# Mutations in an antibody Fv against a UPF0033 domain-containing protein

The target is a UPF0033 domain-containing protein: MKIDKKIDIRGEVCPYTFVKSKLAIEEINPGEVLEVVVDHLPAVENVPRSLENEGHEILEVSKISDEGWKIVVRKKE

The starting Fv, numbered sequentially along each chain: VH: QVQLVQSGAEVKKPGASVKVSCKASGYLFSWYGTHWVRQAPGQGLEWMGYIIPHKGEIKYNEKFKGKATMTSDTSASTAYMELSSLRSDDTAVYYCARTLLVTTYLLAYWGQGTTVTVSS VL: DIVMTQSPSTLSASVGDRVTITCKASQSIDDYLAWYQQKPGKAPKLLISDATTLQSGVPSRFSGSGSGTEFTLTISSLQPDDFATYFCQQYYTDSVTFGQGTKLEIK

Backbone model:
Amino acid sequence: MKIDKKIDIRGEVCPYTFVKSKLAIEEINPGEVLEVVVDHLPAVENVPRSLENEGHEILEVSKISDEGWKIVVRKKE
Amino acid sequence: QVQLVQSGAEVKKPGASVKVSCKASGYLFSWYGTHWVRQAPGQGLEWMGYIIPHKGEIKYNEKFKGKATMTSDTSASTAYMELSSLRSDDTAVYYCARTLLVTTYLLAYWGQGTTVTVSS
Amino acid sequence: DIVMTQSPSTLSASVGDRVTITCKASQSIDDYLAWYQQKPGKAPKLLISDATTLQSGVPSRFSGSGSGTEFTLTISSLQPDDFATYFCQQYYTDSVTFGQGTKLEIK
């Protein structure tokens, strides 16, 4: 899957994890794909839900090897 | 590492019920569809349905409506499938499978299977 | 439901042979087709997604082709590890269906 933008926000906590994810998705075009890397467990649940509530399409929420979680989202058209 | 670990083999008599479990790890369980697929001895793969916990969405293959009941426990990252009123032709291996992506119906990751044997 | 029909049902071949398995859909499914390999006592293993995309760790002798209603899985030079049952699956709709399977046996 093609990733159009990636941000690594490990070390951040809510609400900054969502704020930074929202700013990043605003920098890409409709239909493009953002990957967000987080290590804050509440963010793993909250960021995908908040992005979906804004109309974006969540493609993946999975644990990466030893370093946290990735959230992959497609910006709404 | 996406992993699906199913409960052990079951031997049942006709008329009984069975509940098969599928414990997920390596991903946010509630966001993905968990599908159930059966395979009778020497036969092909037969799709039974799916559950997507965060949407509250369940879909059954019409063939298995009334036979199968799919549920989940998000806090345990576990999907369940209960088969009721077992008959000998319910003897099969039952697989759980996770989709490749949240939004697709492609079954990329499979549990090891649970053999259910129904004999008189 | 979208009916998936595989042919042949059984294929006998020797190590080194080129083999082709066909899957037909009862309506267009674009490229929403997967191929699986299944060995006795094991779960299906995903080989190919999107009709042609080889999955990581799958040998390059496997290839997929087709779109619309006709699809093929090709093994260019059969190896001993390739004797198994192969299934196609459509995921064009949320009502998933599989082909009936093709058993690839040693001649």
């Amino acid at each position: 899957m093609k990733i159009d933008k990636k941000i690594d926000i490990r070390g951040e906590v809510c609400p900054y994890t969502f704020v930074k994810s929202k700013l990043a998705i605003e920098e890409i075009n409709p239909g493009e794909v953002l990957e967000v890397v987080v290590d804050h467990l509440p963010a793993v649940e909250n960021v995908p839900r908040s992005l979906e509530n804004e109309g974006h399409e969540i493609l993946e929420v999975s644990k990466i090897s030893d370093e946290g979680w990735k959230i992959v989202v497609r910006k709404k058209e | 590492q996406v992993q699906l670990v199913q409960s052990g083999a079951e031997v049942k008599k006709p008329g009984a019920s069975v509940k098969v479990s599928c414990k997920a790890s390596g991903y946010l369980f509630s966001w993905y569809g968990t599908h159930w697929v059966r395979q009778a001895p020497g036969q092909g793969l037969e799709w039974m349905g799916y559950i997507i916990p965060h949407k509250g969405e369940i879909k059954y293959n019409e063939k298995f409506k009334g036979k199968a009941t799919m549920t989940s426990d998000t806090s345990a990252s576990t999907a369940y499938m209960e088969l009721s009123s077992l008959r000998s032709d319910d003897t099969a291996v039952y697989y759980c499978a996770r989709t490749l992506l949240v939004t697709t119906y492609l079954l990329a990751y499979w549990g090891q299977g649970t053999t259910v044997t129904v004999s008189s | 439901d979208i009916v998936m029909t595989q042919s042949p049902s059984t294929l006998s071949a020797s190590v080194g042979d080129r083999v082709t398995i066909t899957c037909k859909a009862s309506q267009s499914i674009d490229d929403y087709l997967a191929w699986y390999q299944q060995k006795p006592g094991k779960a299906p293993k995903l080989l190919i997604s999107d009709a042609t995309t080889l999955q990581s760790g799958v040998p390059s002798r496997f290839s997929g082709s087709g779109s619309g209603t006709e699809f093929t899985l090709t093994i260019s030079s059969l190896q001993p590890d390739d004797f198994a049952t192969y299934f196609c699956q459509q995921y064009y709709t949320d009502s998933v269906t599989f082909g009936q399977g093709t058993k690839l046996e040693i001649k």

Every structure and binding outcome here is computed; none is measured.

1. Mutating heavy-chain Tyr32 to Met and Thr103 to Ile makes predicted affinity far lower than in the starting design, the initial reference. In the reference, Tyr32 lies against target Glu60 and hydrogen-bonds to the target Val61 backbone, while Thr103 touches target Glu57 and Leu59. The variant cannot be placed reliably, so neither mutation can be singled out.

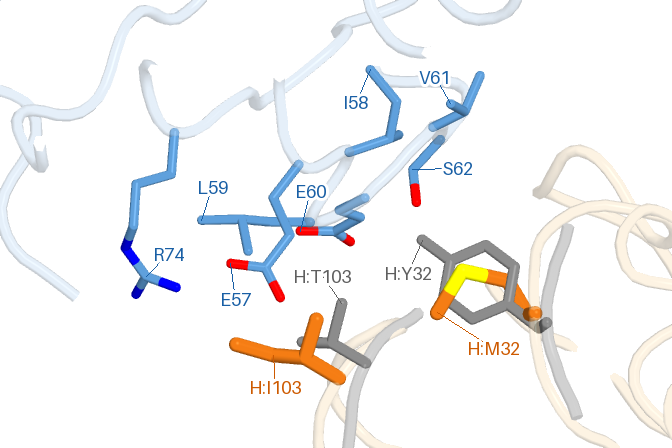
Heavy-chain Tyr32 to Met and Thr103 to Ile near target Glu57 and Glu60, with old side chains gray, new ones orange and target residues blue. Only one of the repeated predictions is pictured each time, with dashes for its possible hydrogen bonds; only those that persist from model to model count as bonds in the text.

2. Heavy-chain Gly26 to Tyr with Leu28 to Ile is disfavored by the calculation. Ile28 keeps contact with target Val44 and Val61 and adds Trp69, but the mutated positions lose their backbone hydrogen bonds to target Lys63 and Val61. Heavy-chain Tyr27 and Tyr32 also lose packing. Backbone pairing seems to matter more than added hydrophobic contact.

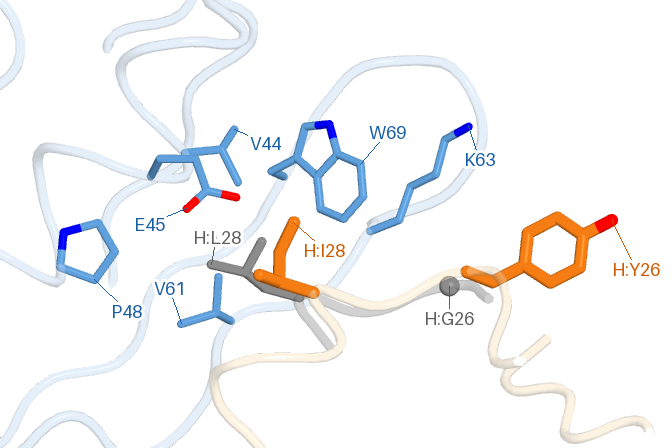
Heavy-chain Gly26 to Tyr and Leu28 to Ile near target Val44, Val61, Lys63 and Trp69.

3. With heavy-chain Tyr27 to Met and Trp31 to Tyr, the modelled interaction gets weaker. Tyr27 rests on target Ser62, which Met only grazes. Tyr31 keeps the packing on target Pro48 and Ile58, but meets target Glu52 and the Arg49 backbone through hydrogen bonds instead. These apparently do not repay the lost packing.

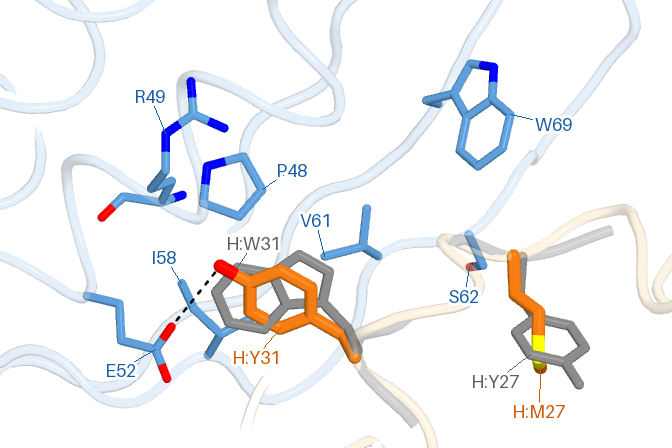
Heavy-chain Tyr27 to Met and Trp31 to Tyr near target Arg49, Glu52 and Ser62.

4. Heavy-chain Tyr27 to His with Tyr32 to Asp is far less likely to bind, by the model. No dependable arrangement replaces the tyrosines' contacts with target Glu60, Val61 and Ser62. Repulsion between Asp32 and target Glu60 may contribute.

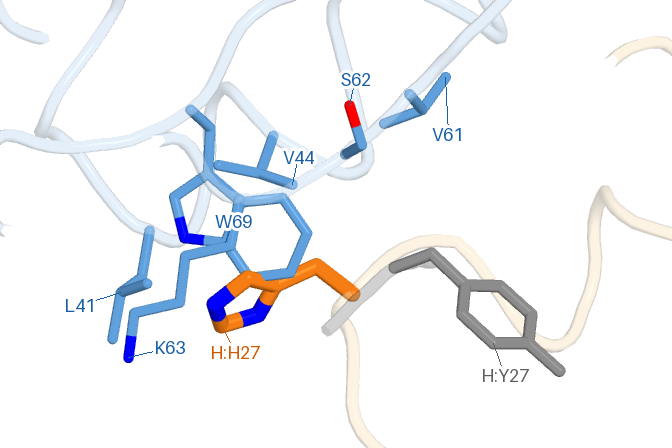
Heavy-chain Tyr27 to His, overlaid on the reference pose near target Ser62 and Trp69.

5. Heavy-chain Tyr27 to Trp and Tyr32 to Phe are predicted to destabilize the complex greatly. Trp adds bulk beside target Ser62, and Phe lacks the hydroxyl that bonds to target Val61. With the pose uncertain, contacts cannot identify the cause.

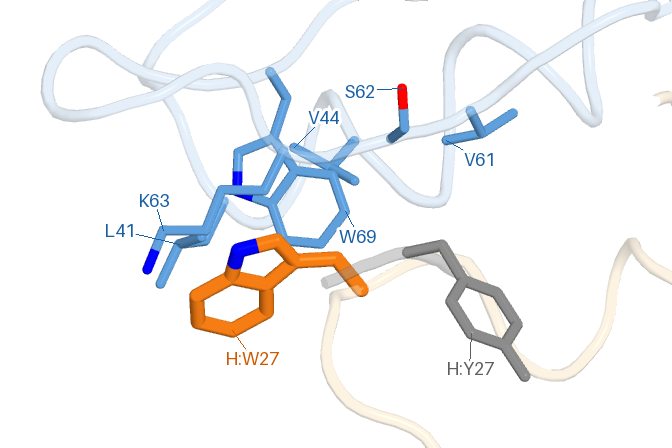
Heavy-chain Tyr27 to Trp, overlaid on the reference pose near target Ser62 and Trp69.

6. For heavy-chain Trp31 to Val with Thr103 to Ser, predicted affinity is much lower. No clear binding mode emerges. Both side chains shrink, and Val probably cannot span target Pro48, Arg49, Glu52 and Ile58 as Trp does.

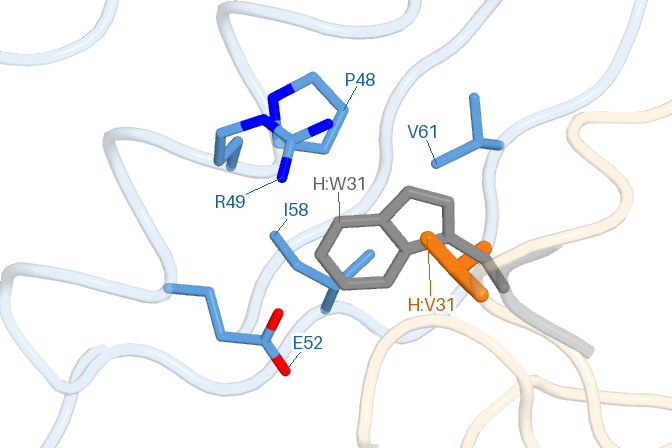
Heavy-chain Trp31 to Val near target Pro48, Arg49, Glu52 and Ile58.

7. Heavy-chain Trp31 to Phe with Val102 to Pro is strongly disfavored by the calculation. Val102 pairs its backbone with target Leu59, and proline, lacking an amide hydrogen, could disrupt that pairing. The variant has no trustworthy pose, so the smaller ring's role is unresolved.

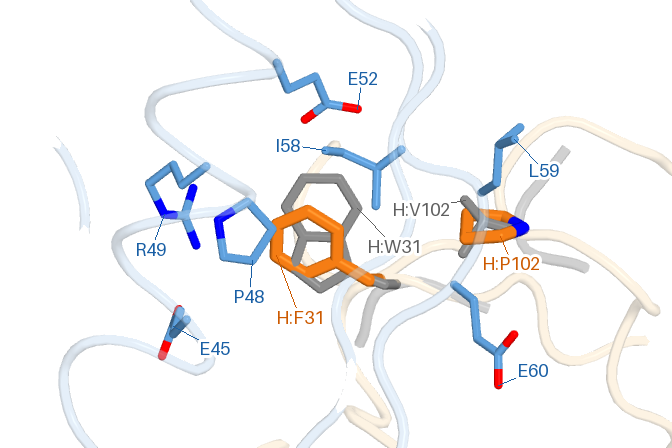
Heavy-chain Trp31 to Phe and Val102 to Pro near target Pro48, Ile58 and Leu59.

8. With heavy-chain Tyr32 to Phe and Gly33 to Ala, predicted affinity is higher, and this variant becomes the reference. Phe32 stays against target Glu60 but gives up the hydrogen bond to target Val61. Heavy-chain Arg98 gains a salt bridge with target Glu60 and heavy-chain Leu101 reaches target Leu59, although heavy-chain His54 loses its hydrogen bond to target Glu52. Ala33 makes no consistent contact but may shape the loop. Since variant 5 also carries Phe32, the accompanying mutation evidently matters.

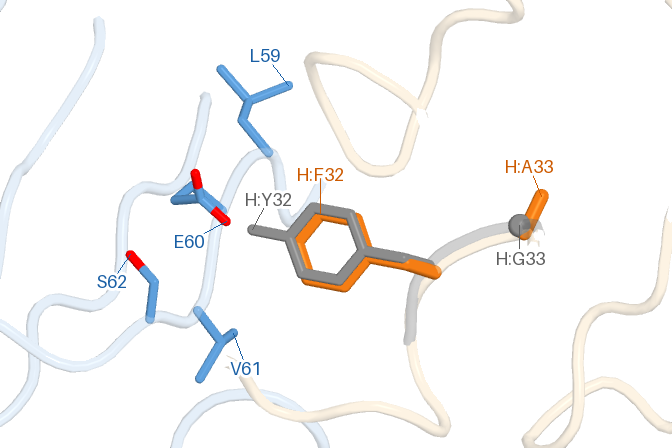
Heavy-chain Tyr32 to Phe and Gly33 to Ala near target Leu59, Glu60 and Val61.

9. Heavy-chain Trp31 to Phe and His54 to Asn are predicted to stabilize the complex, and both are carried forward. Phe31 keeps target Pro48, Arg49 and Ile58 while releasing Glu52, and heavy-chain Leu28 picks up target Glu45. Asn54, like His before it, only brushes target Glu52. The smaller ring appears sufficient, which casts suspicion on the proline in variant 7.

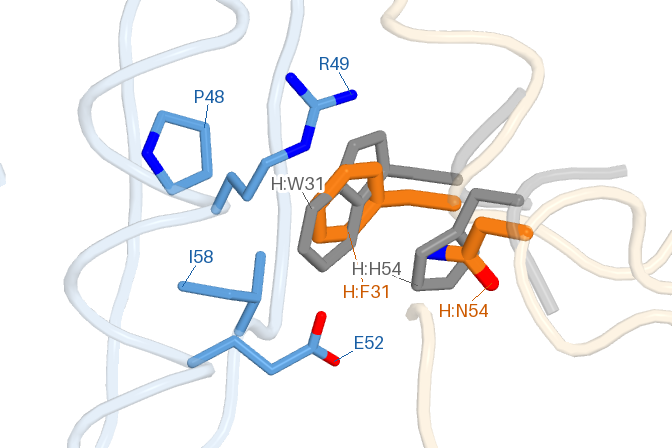
Heavy-chain Trp31 to Phe and His54 to Asn near target Pro48, Arg49 and Glu52.

10. After heavy-chain Leu101 to Gly and Val102 to Trp, the modelled interaction gets much weaker. The complex has no reliable geometry. Gly removes the side chain covering target Met1 and Leu59, and Trp may be too bulky for the backbone pairing next door.

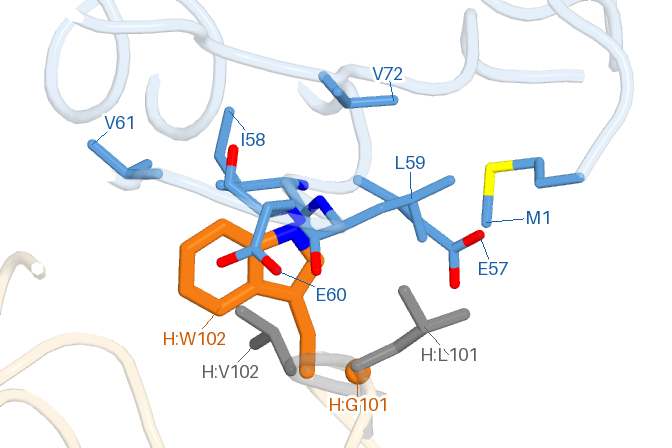
Heavy-chain Leu101 to Gly and Val102 to Trp, overlaid on the reference pose near target Met1, Ile58 and Leu59.

11. Heavy-chain Phe31 to Asn with Val102 to Leu makes binding far less likely, by the model. Both original residues touch target Ile58, and the variant finds no convincing placement. Losing the ring, the compact branched valine, or both may undo that shared patch.

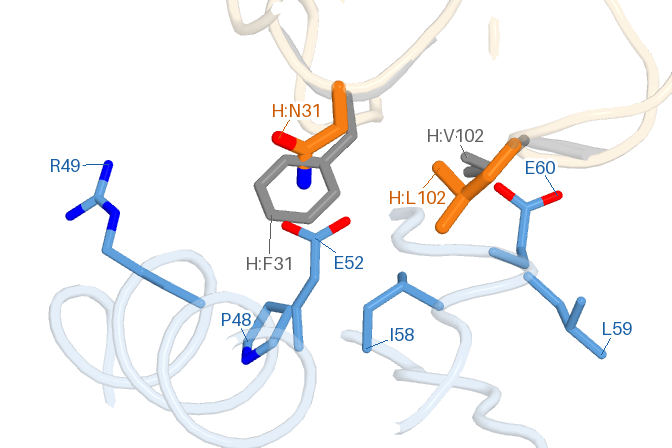
Heavy-chain Phe31 to Asn and Val102 to Leu, overlaid on the reference pose near target Pro48, Ile58 and Leu59.

12. Mutating heavy-chain Leu28 to Asn and Phe32 to Leu sharply lowers predicted affinity. Asn would put a polar amide against target Val61, and Leu removes the flat ring lying on target Glu60. Either could be costly, but the pose is too uncertain to tell.

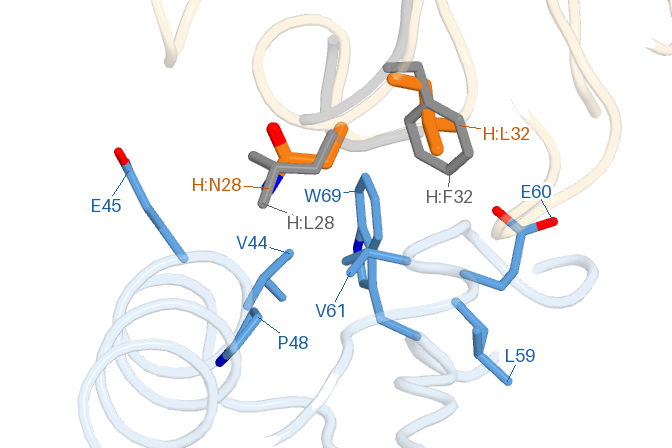
Heavy-chain Leu28 to Asn and Phe32 to Leu, overlaid on the reference pose near target Glu45, Glu60 and Val61.

13. Heavy-chain Ile52 to Gln with light-chain Tyr32 to Glu is favored by the calculation and becomes the reference. Neither position touches the target consistently, before or after, so their contacts do not explain the gain.

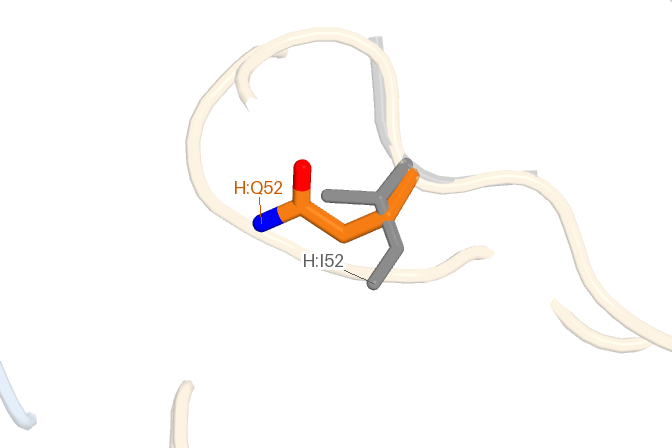
Heavy-chain Ile52 to Gln, with no target residue close enough to draw.

14. Heavy-chain Gly26 to Trp and Phe31 to His leave predicted affinity about the same, and the reference stands. Trp26 keeps the backbone bond to target Lys63 and adds packing on target Lys63 and Ser65, so that bond does not require glycine. His31 hydrogen-bonds to target Glu52 but gives up target Pro48 and Arg49, while heavy-chain Leu28 loses target Glu45. Gains and losses plausibly cancel.

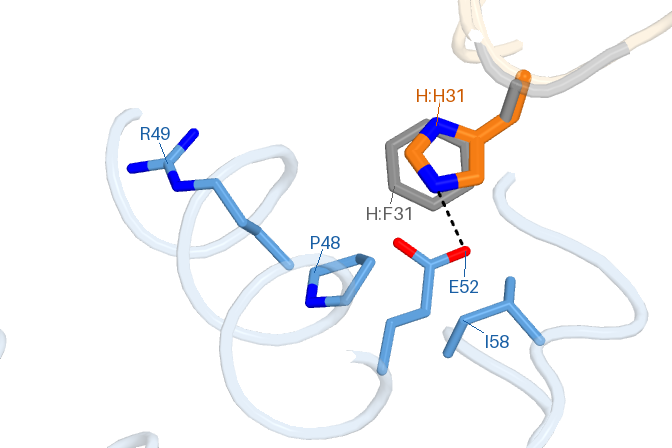
Heavy-chain Phe31 to His near target Pro48, Arg49, Glu52 and Ile58.

15. With heavy-chain Phe31 to Trp and Asn54 to Arg, the modelled interaction is essentially as strong as before, and neither mutation is kept. In the current reference, Asn54 hydrogen-bonds to target Arg49 and Glu52. Arg exchanges these bonds for a salt bridge to Glu52, which Trp31 also touches, in what looks like an even trade.

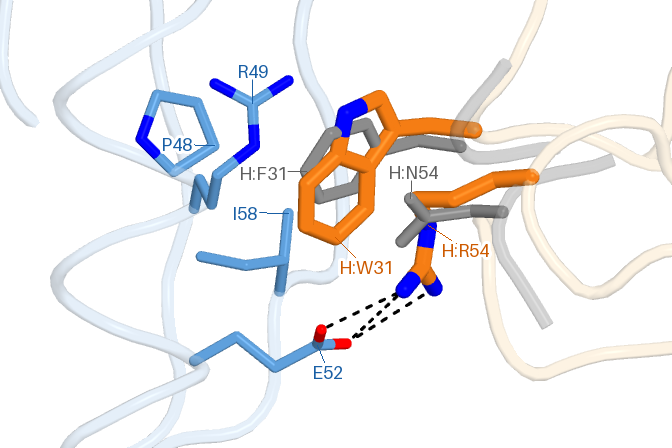
Heavy-chain Phe31 to Trp and Asn54 to Arg near target Arg49 and Glu52.

16. Heavy-chain Phe32 to Tyr and Asn54 to Arg are predicted to destabilize the complex severely. Arg54 makes the same exchange as in variant 15. Tyr32 regains the hydrogen bond to target Val61 but stops packing against target Glu60, which also loses its salt bridge with heavy-chain Arg98. Because Arg54 is tolerated alongside Trp31, the restored hydroxyl is the likelier cause, though it is not tested alone.

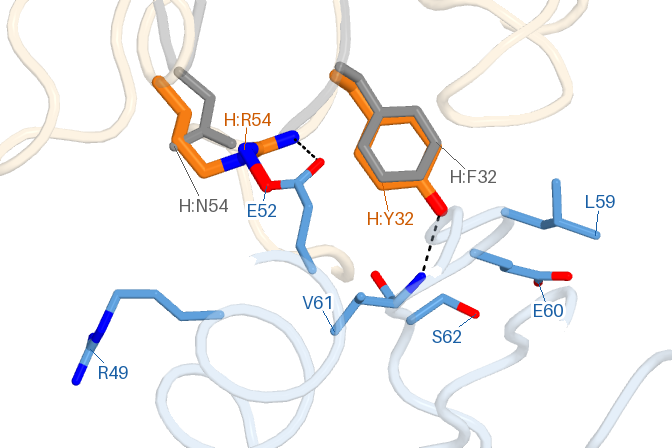
Heavy-chain Phe32 to Tyr and Asn54 to Arg near target Glu52, Glu60 and Val61.

The best design is variant 13, with a confidently modelled interface and far higher predicted affinity than the start. It carries heavy-chain Phe31, Phe32, Ala33, Gln52 and Asn54, plus light-chain Glu32.

Its sequence: VH: QVQLVQSGAEVKKPGASVKVSCKASGYLFSFFATHWVRQAPGQGLEWMGYIQPNKGEIKYNEKFKGKATMTSDTSASTAYMELSSLRSDDTAVYYCARTLLVTTYLLAYWGQGTTVTVSS VL: DIVMTQSPSTLSASVGDRVTITCKASQSIDDELAWYQQKPGKAPKLLISDATTLQSGVPSRFSGSGSGTEFTLTISSLQPDDFATYFCQQYYTDSVTFGQGTKLEIK

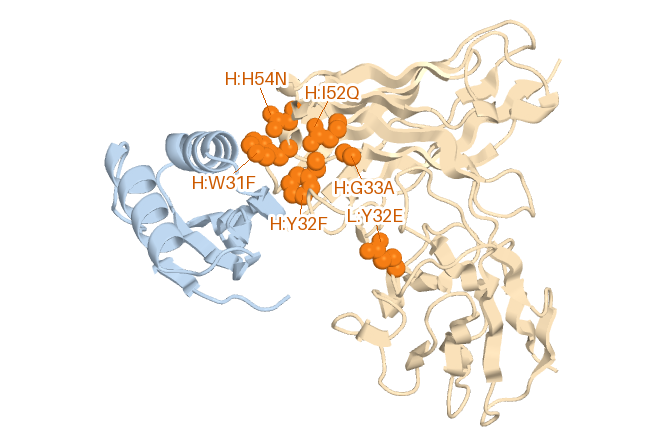
The whole final complex, with the target pale blue, the binder pale orange and side chains that differ from the start as orange spheres.

The predictions favor a binder whose first and third heavy-chain loops form backbone hydrogen bonds along a target strand: Gly26 with target Lys63, Leu28 with target Val61, and Val102 with target Leu59. They favor keeping aliphatic side chains at heavy-chain 28, 101 and 102, flanked by Tyr27 and Thr103. Heavy-chain 31 suits an aromatic ring between the target helix and target Ile58. Heavy-chain 32 suits Phe, in company with Ala33, which appears to let heavy-chain Arg98 pair with target Glu60. Heavy-chain 54 suits a hydrogen-bonding side chain facing target Glu52.

The calculation disfavors variants with non-aromatic residues at heavy-chain 31 or 32, Pro or larger side chains at 102, or replacements at 27, 28, 101 or 103. All mutations come in pairs, so each single-position preference remains an inference.